The starting design was an 80-residue minibinder modelled against an aspartate/glutamate racemase family protein from Polaribacter, whose sequence here may represent a single domain. All structures and effects on binding described below were computed, and none was measured in a laboratory.

Target: MLDKLMAEAGENLADAGATCILICANTMHLCIDAVKKVVNIPVIHIAEATSNSILEKNIKKVALLGTKYTMEKDFFIDILTSFGIETIIPEQEERDLIHNVIYNELASGIIDSISKEKYLIIIDKLIKSGAEGIILGCTEIPLLIQQRDVSVPVFDTTKIHANAAFELVK

Starting design: QNKYSVVVIDFKDIKKFTKKDRKKLIKQLKSAAKLSEKKGLVFVMLKGLSNLSNKDKLEVLLIGVAILSKADVPVDVVKN

Predicted structure:
């Protein structure tokens, strides 16, 4: 049912002249193939765009930061794995800390230097465990953590997704 | 019942993305997100971007992805 609705919408948007379709919703990743089958325009999922960006830097192992849902559910990691990218996540207590800072601080625009230090400690542990890049898998974490703070490439999924669409419509 | 809505945001081929345009876009995107909570599946179509500079196009797309991803709403881009 959702597949049919997404494919119908995609076809109608393509007929209306859409240049590309961005799938931003995490729950819609299962519908990607259904939409791609009925349209001749690019369909860009955020995890696919992120995977391509990682591979362009010859990176094969990354750490994923985000909400607990993003870090703990398989959909993002499964897409990364399908591109040959190994993904590690923080330990449970560290995932809880990352999640709570997103909801209790960053979502309200609060940038706390102590929370930043805790994030950097977690990131350093992930790098020491072999992460060659760090995925910032939500819109809030880039408010706290920037490329200059981290010794390996940072992958801001929001910027990567927007850039992928930009390259198609420029 | 098994319906979707499309919210069209038409920039009307403006050449410059101003502060007023940014505020209006943010309001429209947040309204689309609220509509999604009430009525289910909502798509946002961004059109009329052709005459914007590359910097302004990217800014529009970034704002769209940032707001719609947070609200779990698909976003769509149309070039005229």
């Amino acid at each position: 049912m959702l597949d049919k609705l997404m494919a119908e919408a995609g076809e109608n948007l393509a007929d209306a002249g859409a240049t590309c379709i961005l799938i931003c919703a995490n729950t819609m990743h299962l519908c990607i193939d259904a939409v791609k089958k009925v349209v001749n325009i690019p369909v860009i999922h955020i995890a696919e765009a992120t995977s391509n960006s990682i591979l362009e830097k010859n990176i094969k192992k990354v750490a994923l930061l985000g909400t607990k849902y993003t870090m703990e559910k398989d959909f993002f990691i499964d897409i990364l794995t399908s591109f040959g990218i190994e993904t590690i996540i923080p330990e449970q207590e560290e995932r809880d800390l990352i999640h709570n800072v997103i909801y209790n601080e960053l979502a309200s625009g609060i940038i706390d230097s102590i929370s930043k230090e805790k994030y950097l400690i977690i990131i350093d542990k992930l790098i020491k465990s072999g992460a060659e890049g760090i995925i910032l898998g939500c819109t809030e974490i880039p408010l706290l953590i920037q490329q200059r703070d981290v010794s390996v490439p940072v992958f801001d999924t929001t910027k990567i997704h927007a850039n992928a669409a930009f390259e198609l419509v420029k | 019942q098994n319906k979707y809505s499309v919210v069209v945001i038409d920039f009307k081929d403006i050449k410059k993305f101003t502060k007023k345009d940014r505020k209006k876009l943010i309001k429209q995107l947040k309204s689309a997100a609220k509509l999604s909570e009430k009525k289910g599946l909502v798509f946002v179509m961004l059109k009329g971007l052709s005459n914007l500079s590359n910097k302004d196009k990217l800014e529009v797309l970034l704002i769209g992805v940032a707001i719609l991803s947070k609200a779990d709403v698909p976003v769509d881009v149309v070039k005229n």

The binder's third strand paired with a target strand, with Val75 and Val77 making backbone hydrogen bonds to target Leu22, Thr19 and Cys20. On one side, binder Leu41, Phe43 and Met45 covered a target helix bearing Leu5, Met6, Ala9 and Leu13. On the other, the binder's second helix lay along target Thr158 to Phe166. Each round modified the best design so far, the incumbent. Below, replaced residues belong to the binder and the residues they touch to the target.

Round 1 changed Ser50 to Lys, Val75 to Ile and Val78 to Ser. Ser50 had no steady contact, Val75 touched Leu22 and Cys24, and Val78 lay against Gly17 and Ala18. The variant was predicted to bind better and became the incumbent. Ile75 kept the pairing with Leu22, Lys50 stayed clear, and Ser78 hydrogen-bonded to the backbone of Gly17. A small polar side chain may suit that loop, although no replacement was isolated.

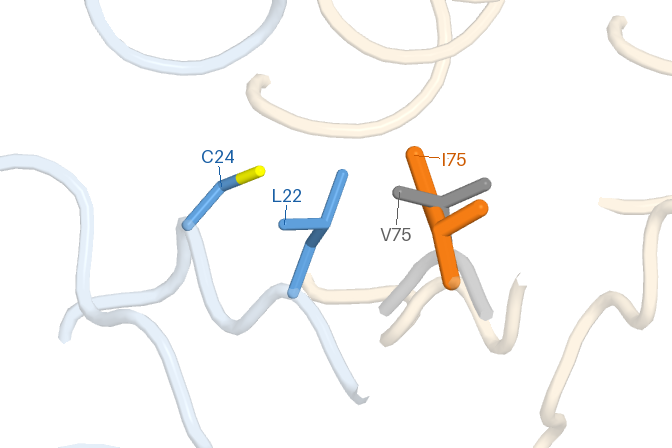
Val75 to Ile beside target Leu22 and Cys24, with the old side chain gray, the new one orange and target residues blue. Throughout, dashed lines are the polar contacts of just the one model drawn; the description keeps to bonds found in a majority of the models.

Round 2 changed Asp72 to Phe and Val77 to Gln. Asp72 touched Ala25 and hydrogen-bonded to Thr27, while Val77 rested on Cys20 and Val169. Predicted affinity fell sharply. The binder could not be placed reliably, perhaps because it had lost a polar contact and put an amide in a hydrophobic site.

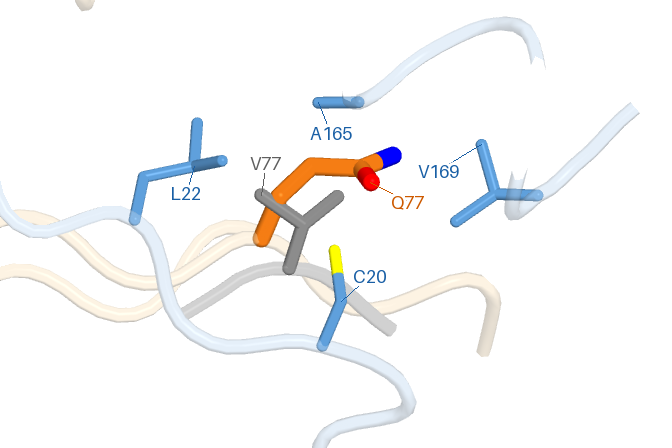
Val77 to Gln with target Cys20, Leu22, Ala165 and Val169.

Round 3 changed Leu62, which touched Lys159 and Ala162, to Tyr, and Val77, on the paired strand, to Phe. This variant was expected to be a far weaker binder. No dependable pose emerged, and either ring may have been too bulky for its site.

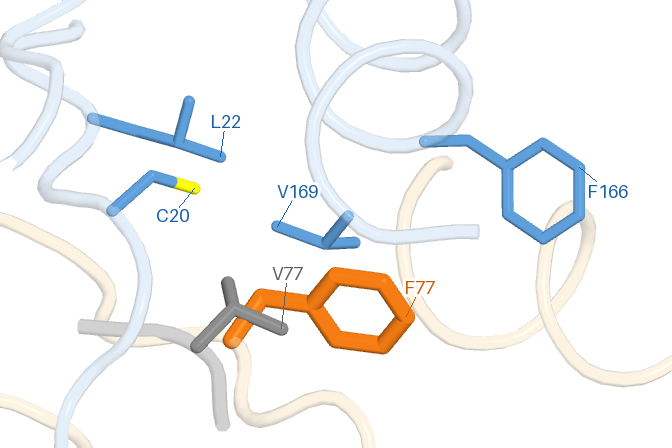
Val77 to Phe with target Cys20, Leu22, Phe166 and Val169.

Round 4 changed Leu62 to Met, Ile75 to Thr and Lys79 to Ile. Leu62 lay on Lys159 and Ala162, Ile75 paired with Leu22, and Lys79 touched Thr19 and Val169. The predicted effect was negative. Met62 kept its partners, but Thr75 only grazed Ile23 and Cys24, Ile79 moved to Ala18, and the backbone bonds to Leu22 and Thr19 disappeared. Loosened strand pairing was the likely cost.

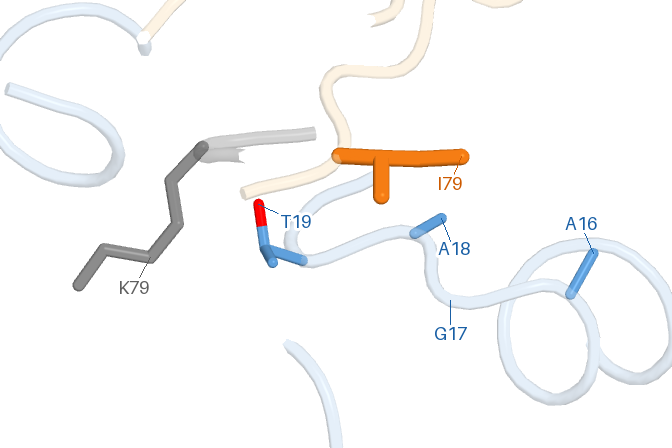
Lys79 to Ile with target Ala16, Gly17, Ala18 and Thr19, the old binder overlaid on the new pose.

Round 5 changed Phe43, which covered Met6, Ala9 and Leu13, to Asp, and Leu62, against Lys159 and Ala162, to Lys. Binding was predicted to be much worse, and the complex had no trustworthy arrangement. Both replacements put charge where hydrophobic side chains had packed, which probably disfavored burial.

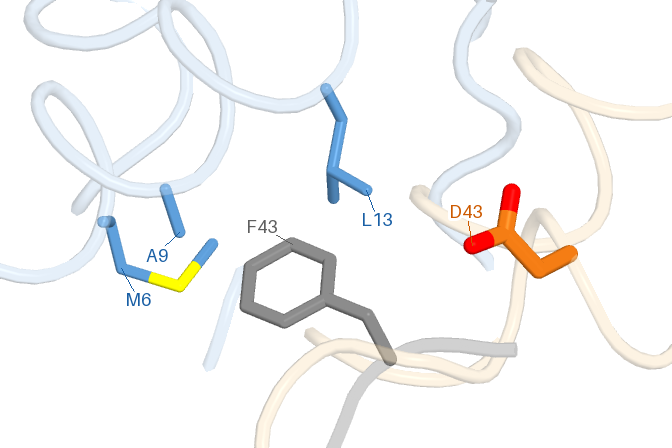
Phe43 to Asp with target Met6, Ala9 and Leu13, the variant overlaid on the earlier pose.

Round 6 changed Asn54, next to Phe166, to Leu, and Val77, against Cys20 and Val169, to Trp. Predicted affinity fell steeply, again without a reliable pose. Gln, Phe and Trp are all larger than Val, suggesting limited room at position 77, though each came with a second replacement.

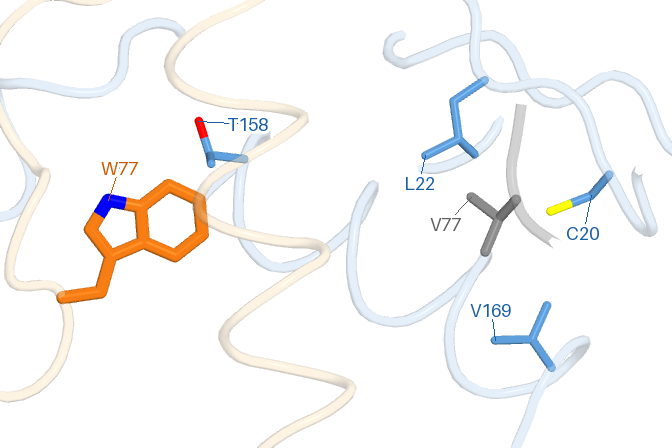
Val77 to Trp with target Cys20, Leu22, Thr158 and Val169, the variant overlaid on the earlier pose.

Round 7 changed Ser5, which had no steady contact, to Thr, and Leu58, on Ala162, Asn163 and Phe166, to Met. The predicted effect was positive, and both were carried forward. Thr5 stayed off the target and Met58 kept the same partners, while binder Lys57 gained a hydrogen bond to the backbone of Val169 and binder Ala66 reached Thr139. The helix may have settled more favorably.

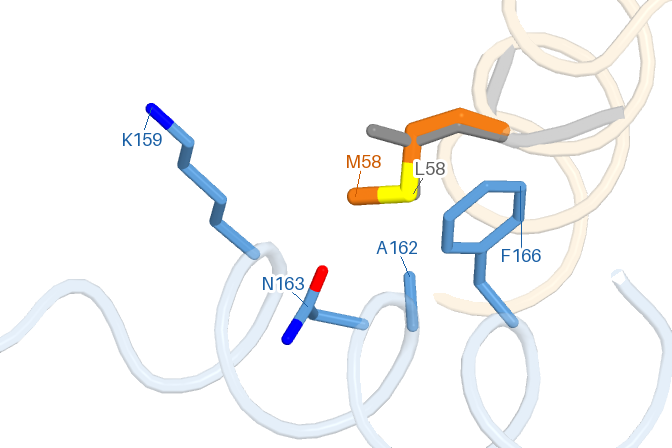
Leu58 to Met with target Lys159, Ala162, Asn163 and Phe166.

Round 8 changed Met58 to Leu, Ile75 to Val and Asp76 to Leu. Met58 touched Ala162, Asn163 and Phe166, Ile75 touched Leu22, and Asp76 touched Leu13. Predicted affinity was essentially unchanged, so the incumbent stayed. Leu58 lost Ala162, Val75 preserved the pairing, and Leu76 added Ala18 and Ile21. Either these similar hydrophobic residues were interchangeable or gains and losses cancelled.

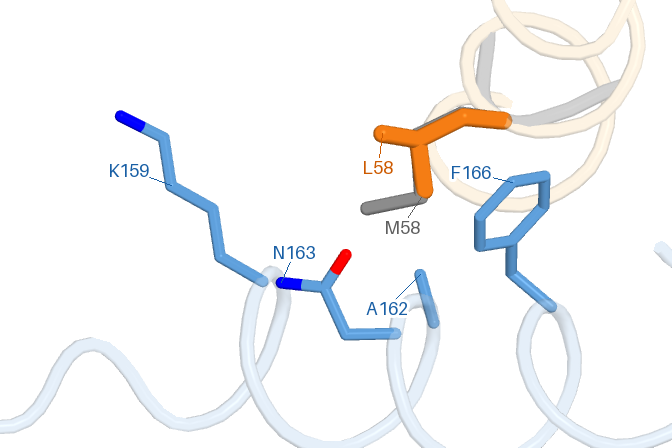
Met58 to Leu with target Lys159, Ala162, Asn163 and Phe166.

Round 9 changed Ser69, on Cys24, to Tyr, and Pro74, on Met6, to Tyr. The variant was predicted to bind worse. Tyr69 reached Ala25, Ile46 and Gly137 to Thr139, and Tyr74 added Ile23 and Thr27, but binder Asp72 lost its contacts with Asn26 and Thr27. The rings may have gained surface at the price of disturbing the loop between them.

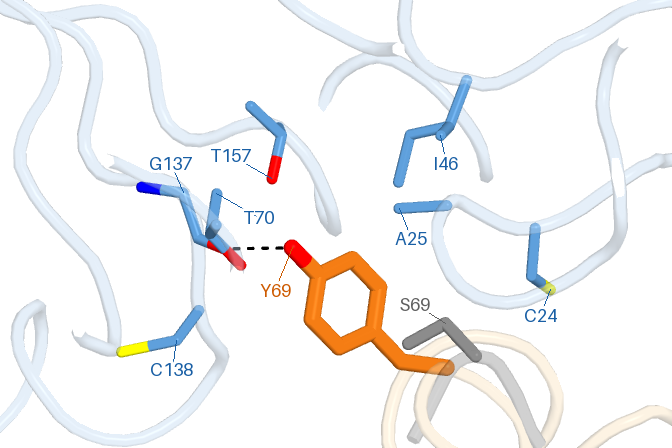
Ser69 to Tyr with target Cys24, Ala25, Ile46, Thr70, Gly137, Cys138 and Thr157.

Round 10 changed Lys57 to Ala and Ser69 to Ala. Lys57 lay on Phe166 and bonded to the backbone of Val169, and Ser69 touched Cys24. A much weaker binder was expected. Both alanines kept the packing partners, but the hydrogen bond was gone. That loss may have contributed, though it hardly explains so large a drop.

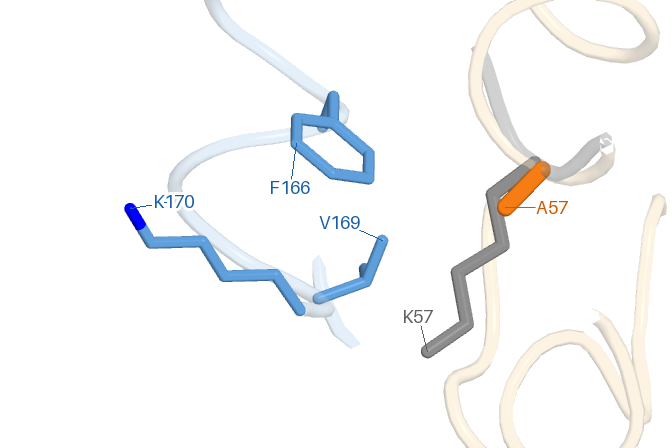
Lys57 to Ala with target Phe166, Val169 and Lys170.

Round 11 changed Asn2, beside Met1, to Ile, and Asn54, beside Phe166, to Trp. The predicted effect was strongly negative. Ile2 took up Leu5 as binder Tyr4 lost it, and Trp54 stayed on Phe166 while binder Lys57 lost its bond to Val169. The new side chains seemed to displace existing interactions.

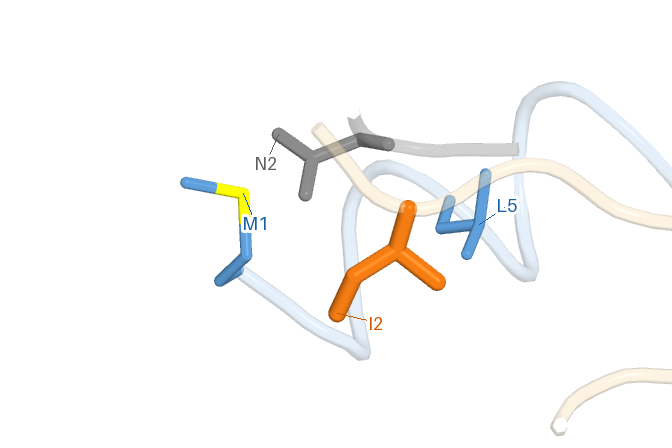
Asn2 to Ile with target Met1 and Leu5.

Round 12 changed Asn2 to Gln and Lys70 to Arg. Asn2 touched Met1, while Lys70 hydrogen-bonded to Thr139 and formed a salt bridge with Glu140. Predicted binding was about the same, and the incumbent remained. Gln2 shifted to Leu5, and Arg70 gave up Thr139 but kept the salt bridge, suggesting that either positive residue could serve.

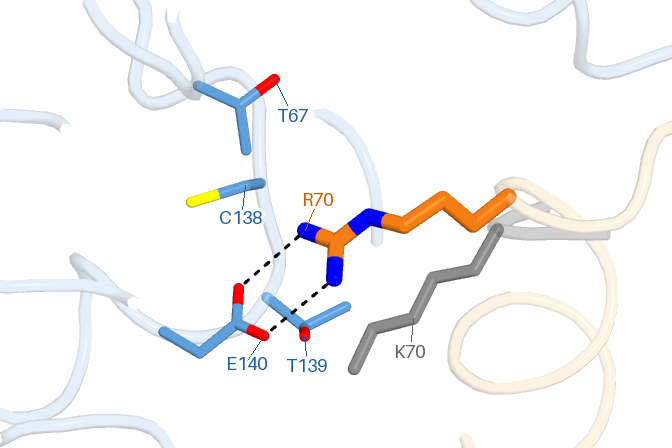
Lys70 to Arg with target Thr67, Cys138, Thr139 and Glu140.

Round 13 changed Lys39, which had no steady contact, to Glu, and Met45, on Leu13 and Ala18, to Phe. Predicted affinity rose, making this the incumbent. Glu39 stayed clear, Phe45 kept both partners, and binder Asp76 gained Ala18 and Ile21, although binder Asp72 lost its bond to Thr27. The ring may have filled the hydrophobic patch better, but the altered charge could also have mattered.

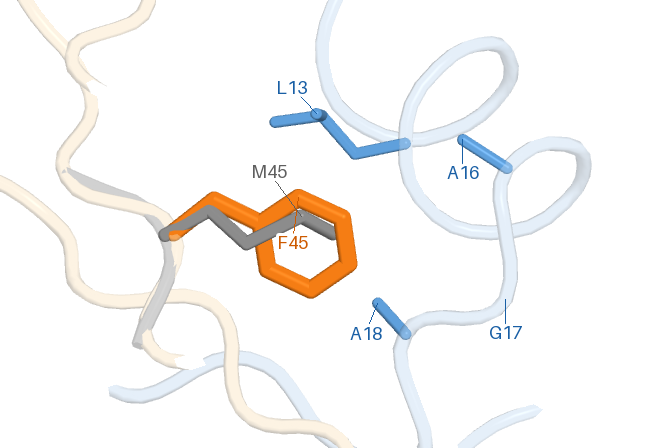
Met45 to Phe with target Leu13, Ala16, Gly17 and Ala18.

Round 14 changed Leu41 to Val, Phe45 to Met and Ile75 to Glu. Leu41 touched Leu2, Leu5, Met6 and Met28, Phe45 covered Leu13 and Ala18, and Ile75 paired with Leu22. The variant was predicted to bind far worse. Val41 retained only Leu5, Met45 traded Ala18 for Ala16, and Glu75 made no lasting contact. Thinner packing and broken strand pairing probably combined.

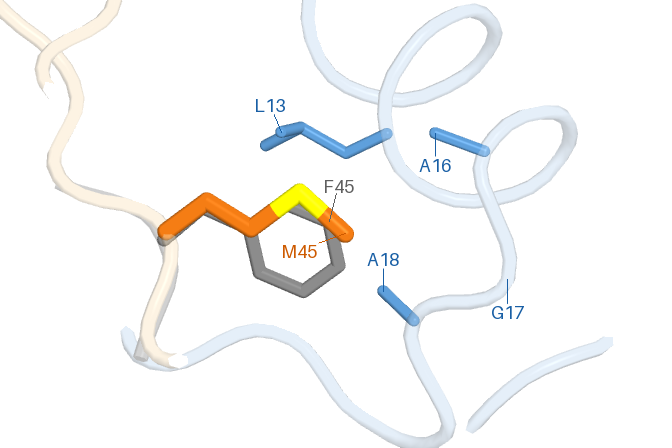
Phe45 to Met with target Leu13, Ala16, Gly17 and Ala18.

Round 15 changed Asn54 to Ser, Asp76 to Leu and Ser78 to Val. Asn54 touched Phe166, Asp76 touched Leu13, Ala18 and Ile21, and Ser78 bonded to Gly17. Predicted affinity fell. Ser54 and Leu76 kept their partners, whereas Val78 only brushed the loop. Losing the serine's hydrogen bond was a plausible cause, consistent with round 1.

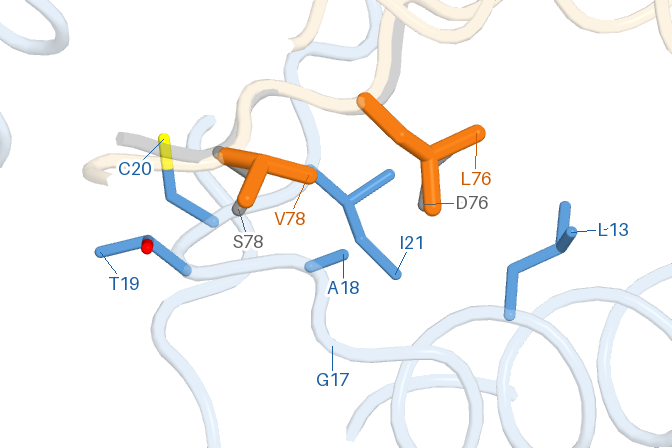
Asp76 to Leu and Ser78 to Val with target Leu13 and Gly17 through Ile21.

Round 16 changed Leu41, on Leu2, Leu5, Met6 and Met28, to Glu, and Phe45, on Leu13 and Ala18, to Tyr. The result was expected to be a weaker binder. Tyr45 added hydrogen bonds to the backbone of Ala16 and Ala18, but Glu41 lost both methionines. As with Val41, reduced hydrophobic coverage was the likelier cause.

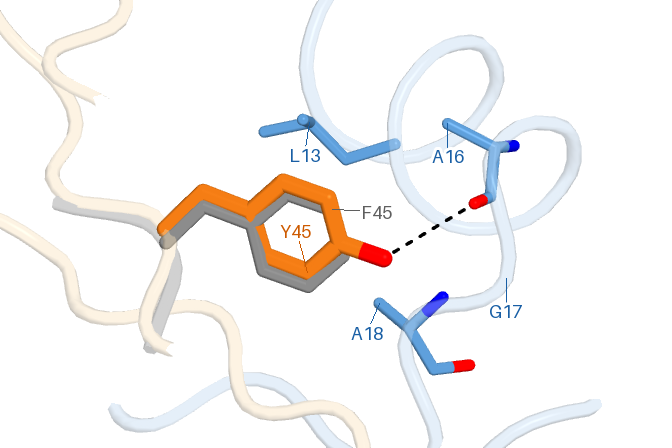
Phe45 to Tyr with target Leu13, Ala16, Gly17 and Ala18.

Round 17 changed Val6 to Arg, Asn54 to Pro and Ala66 to Val. Val6 touched Leu13, Asn54 touched Phe166, and Ala66 grazed Thr139 and Thr158. The predicted effect was strongly negative. Arg6 and Pro54 kept their partners and Val66 settled on Thr158, while binder Leu61 lost Ala162. Charge beside Leu13 or proline in the helix may have been responsible.

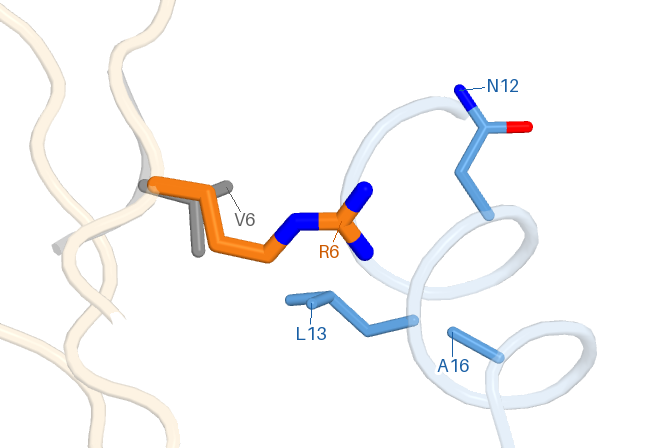
Val6 to Arg with target Asn12, Leu13 and Ala16.

The best design was that of round 13, carrying Thr5, Glu39, Phe45, Lys50, Met58, Ile75 and Ser78. It had a confidently modelled interface and was predicted to bind far better than the start.

Final design: QNKYTVVVIDFKDIKKFTKKDRKKLIKQLKSAAKLSEKEGLVFVFLKGLKNLSNKDKMEVLLIGVAILSKADVPIDVSKN

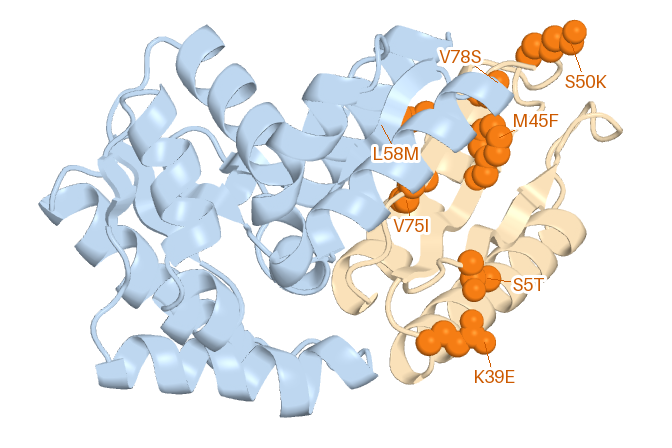
The final complex, with the target pale blue, the binder pale orange and side chains that differ from the start as orange spheres.

The predictions favored a binder that paired with target Thr19 to Leu22, using Ile or Val at binder position 75, Val at 77 and Ser at 78. They favored hydrophobic cover of the target's first helix by binder Leu41, Phe43 and Phe45, and of the helix bearing target Phe166 by Met or Leu at 58 together with Leu61, Leu62 and Val65. Binder Asn54, Lys57 and a positive residue at 70, facing target Glu140, supplied the polar edges. Although replacements were never tested singly, the predictions disfavored larger side chains at 77, polar ones at 75, charge at 6, 41, 43 or 62, and added bulk that displaced existing contacts.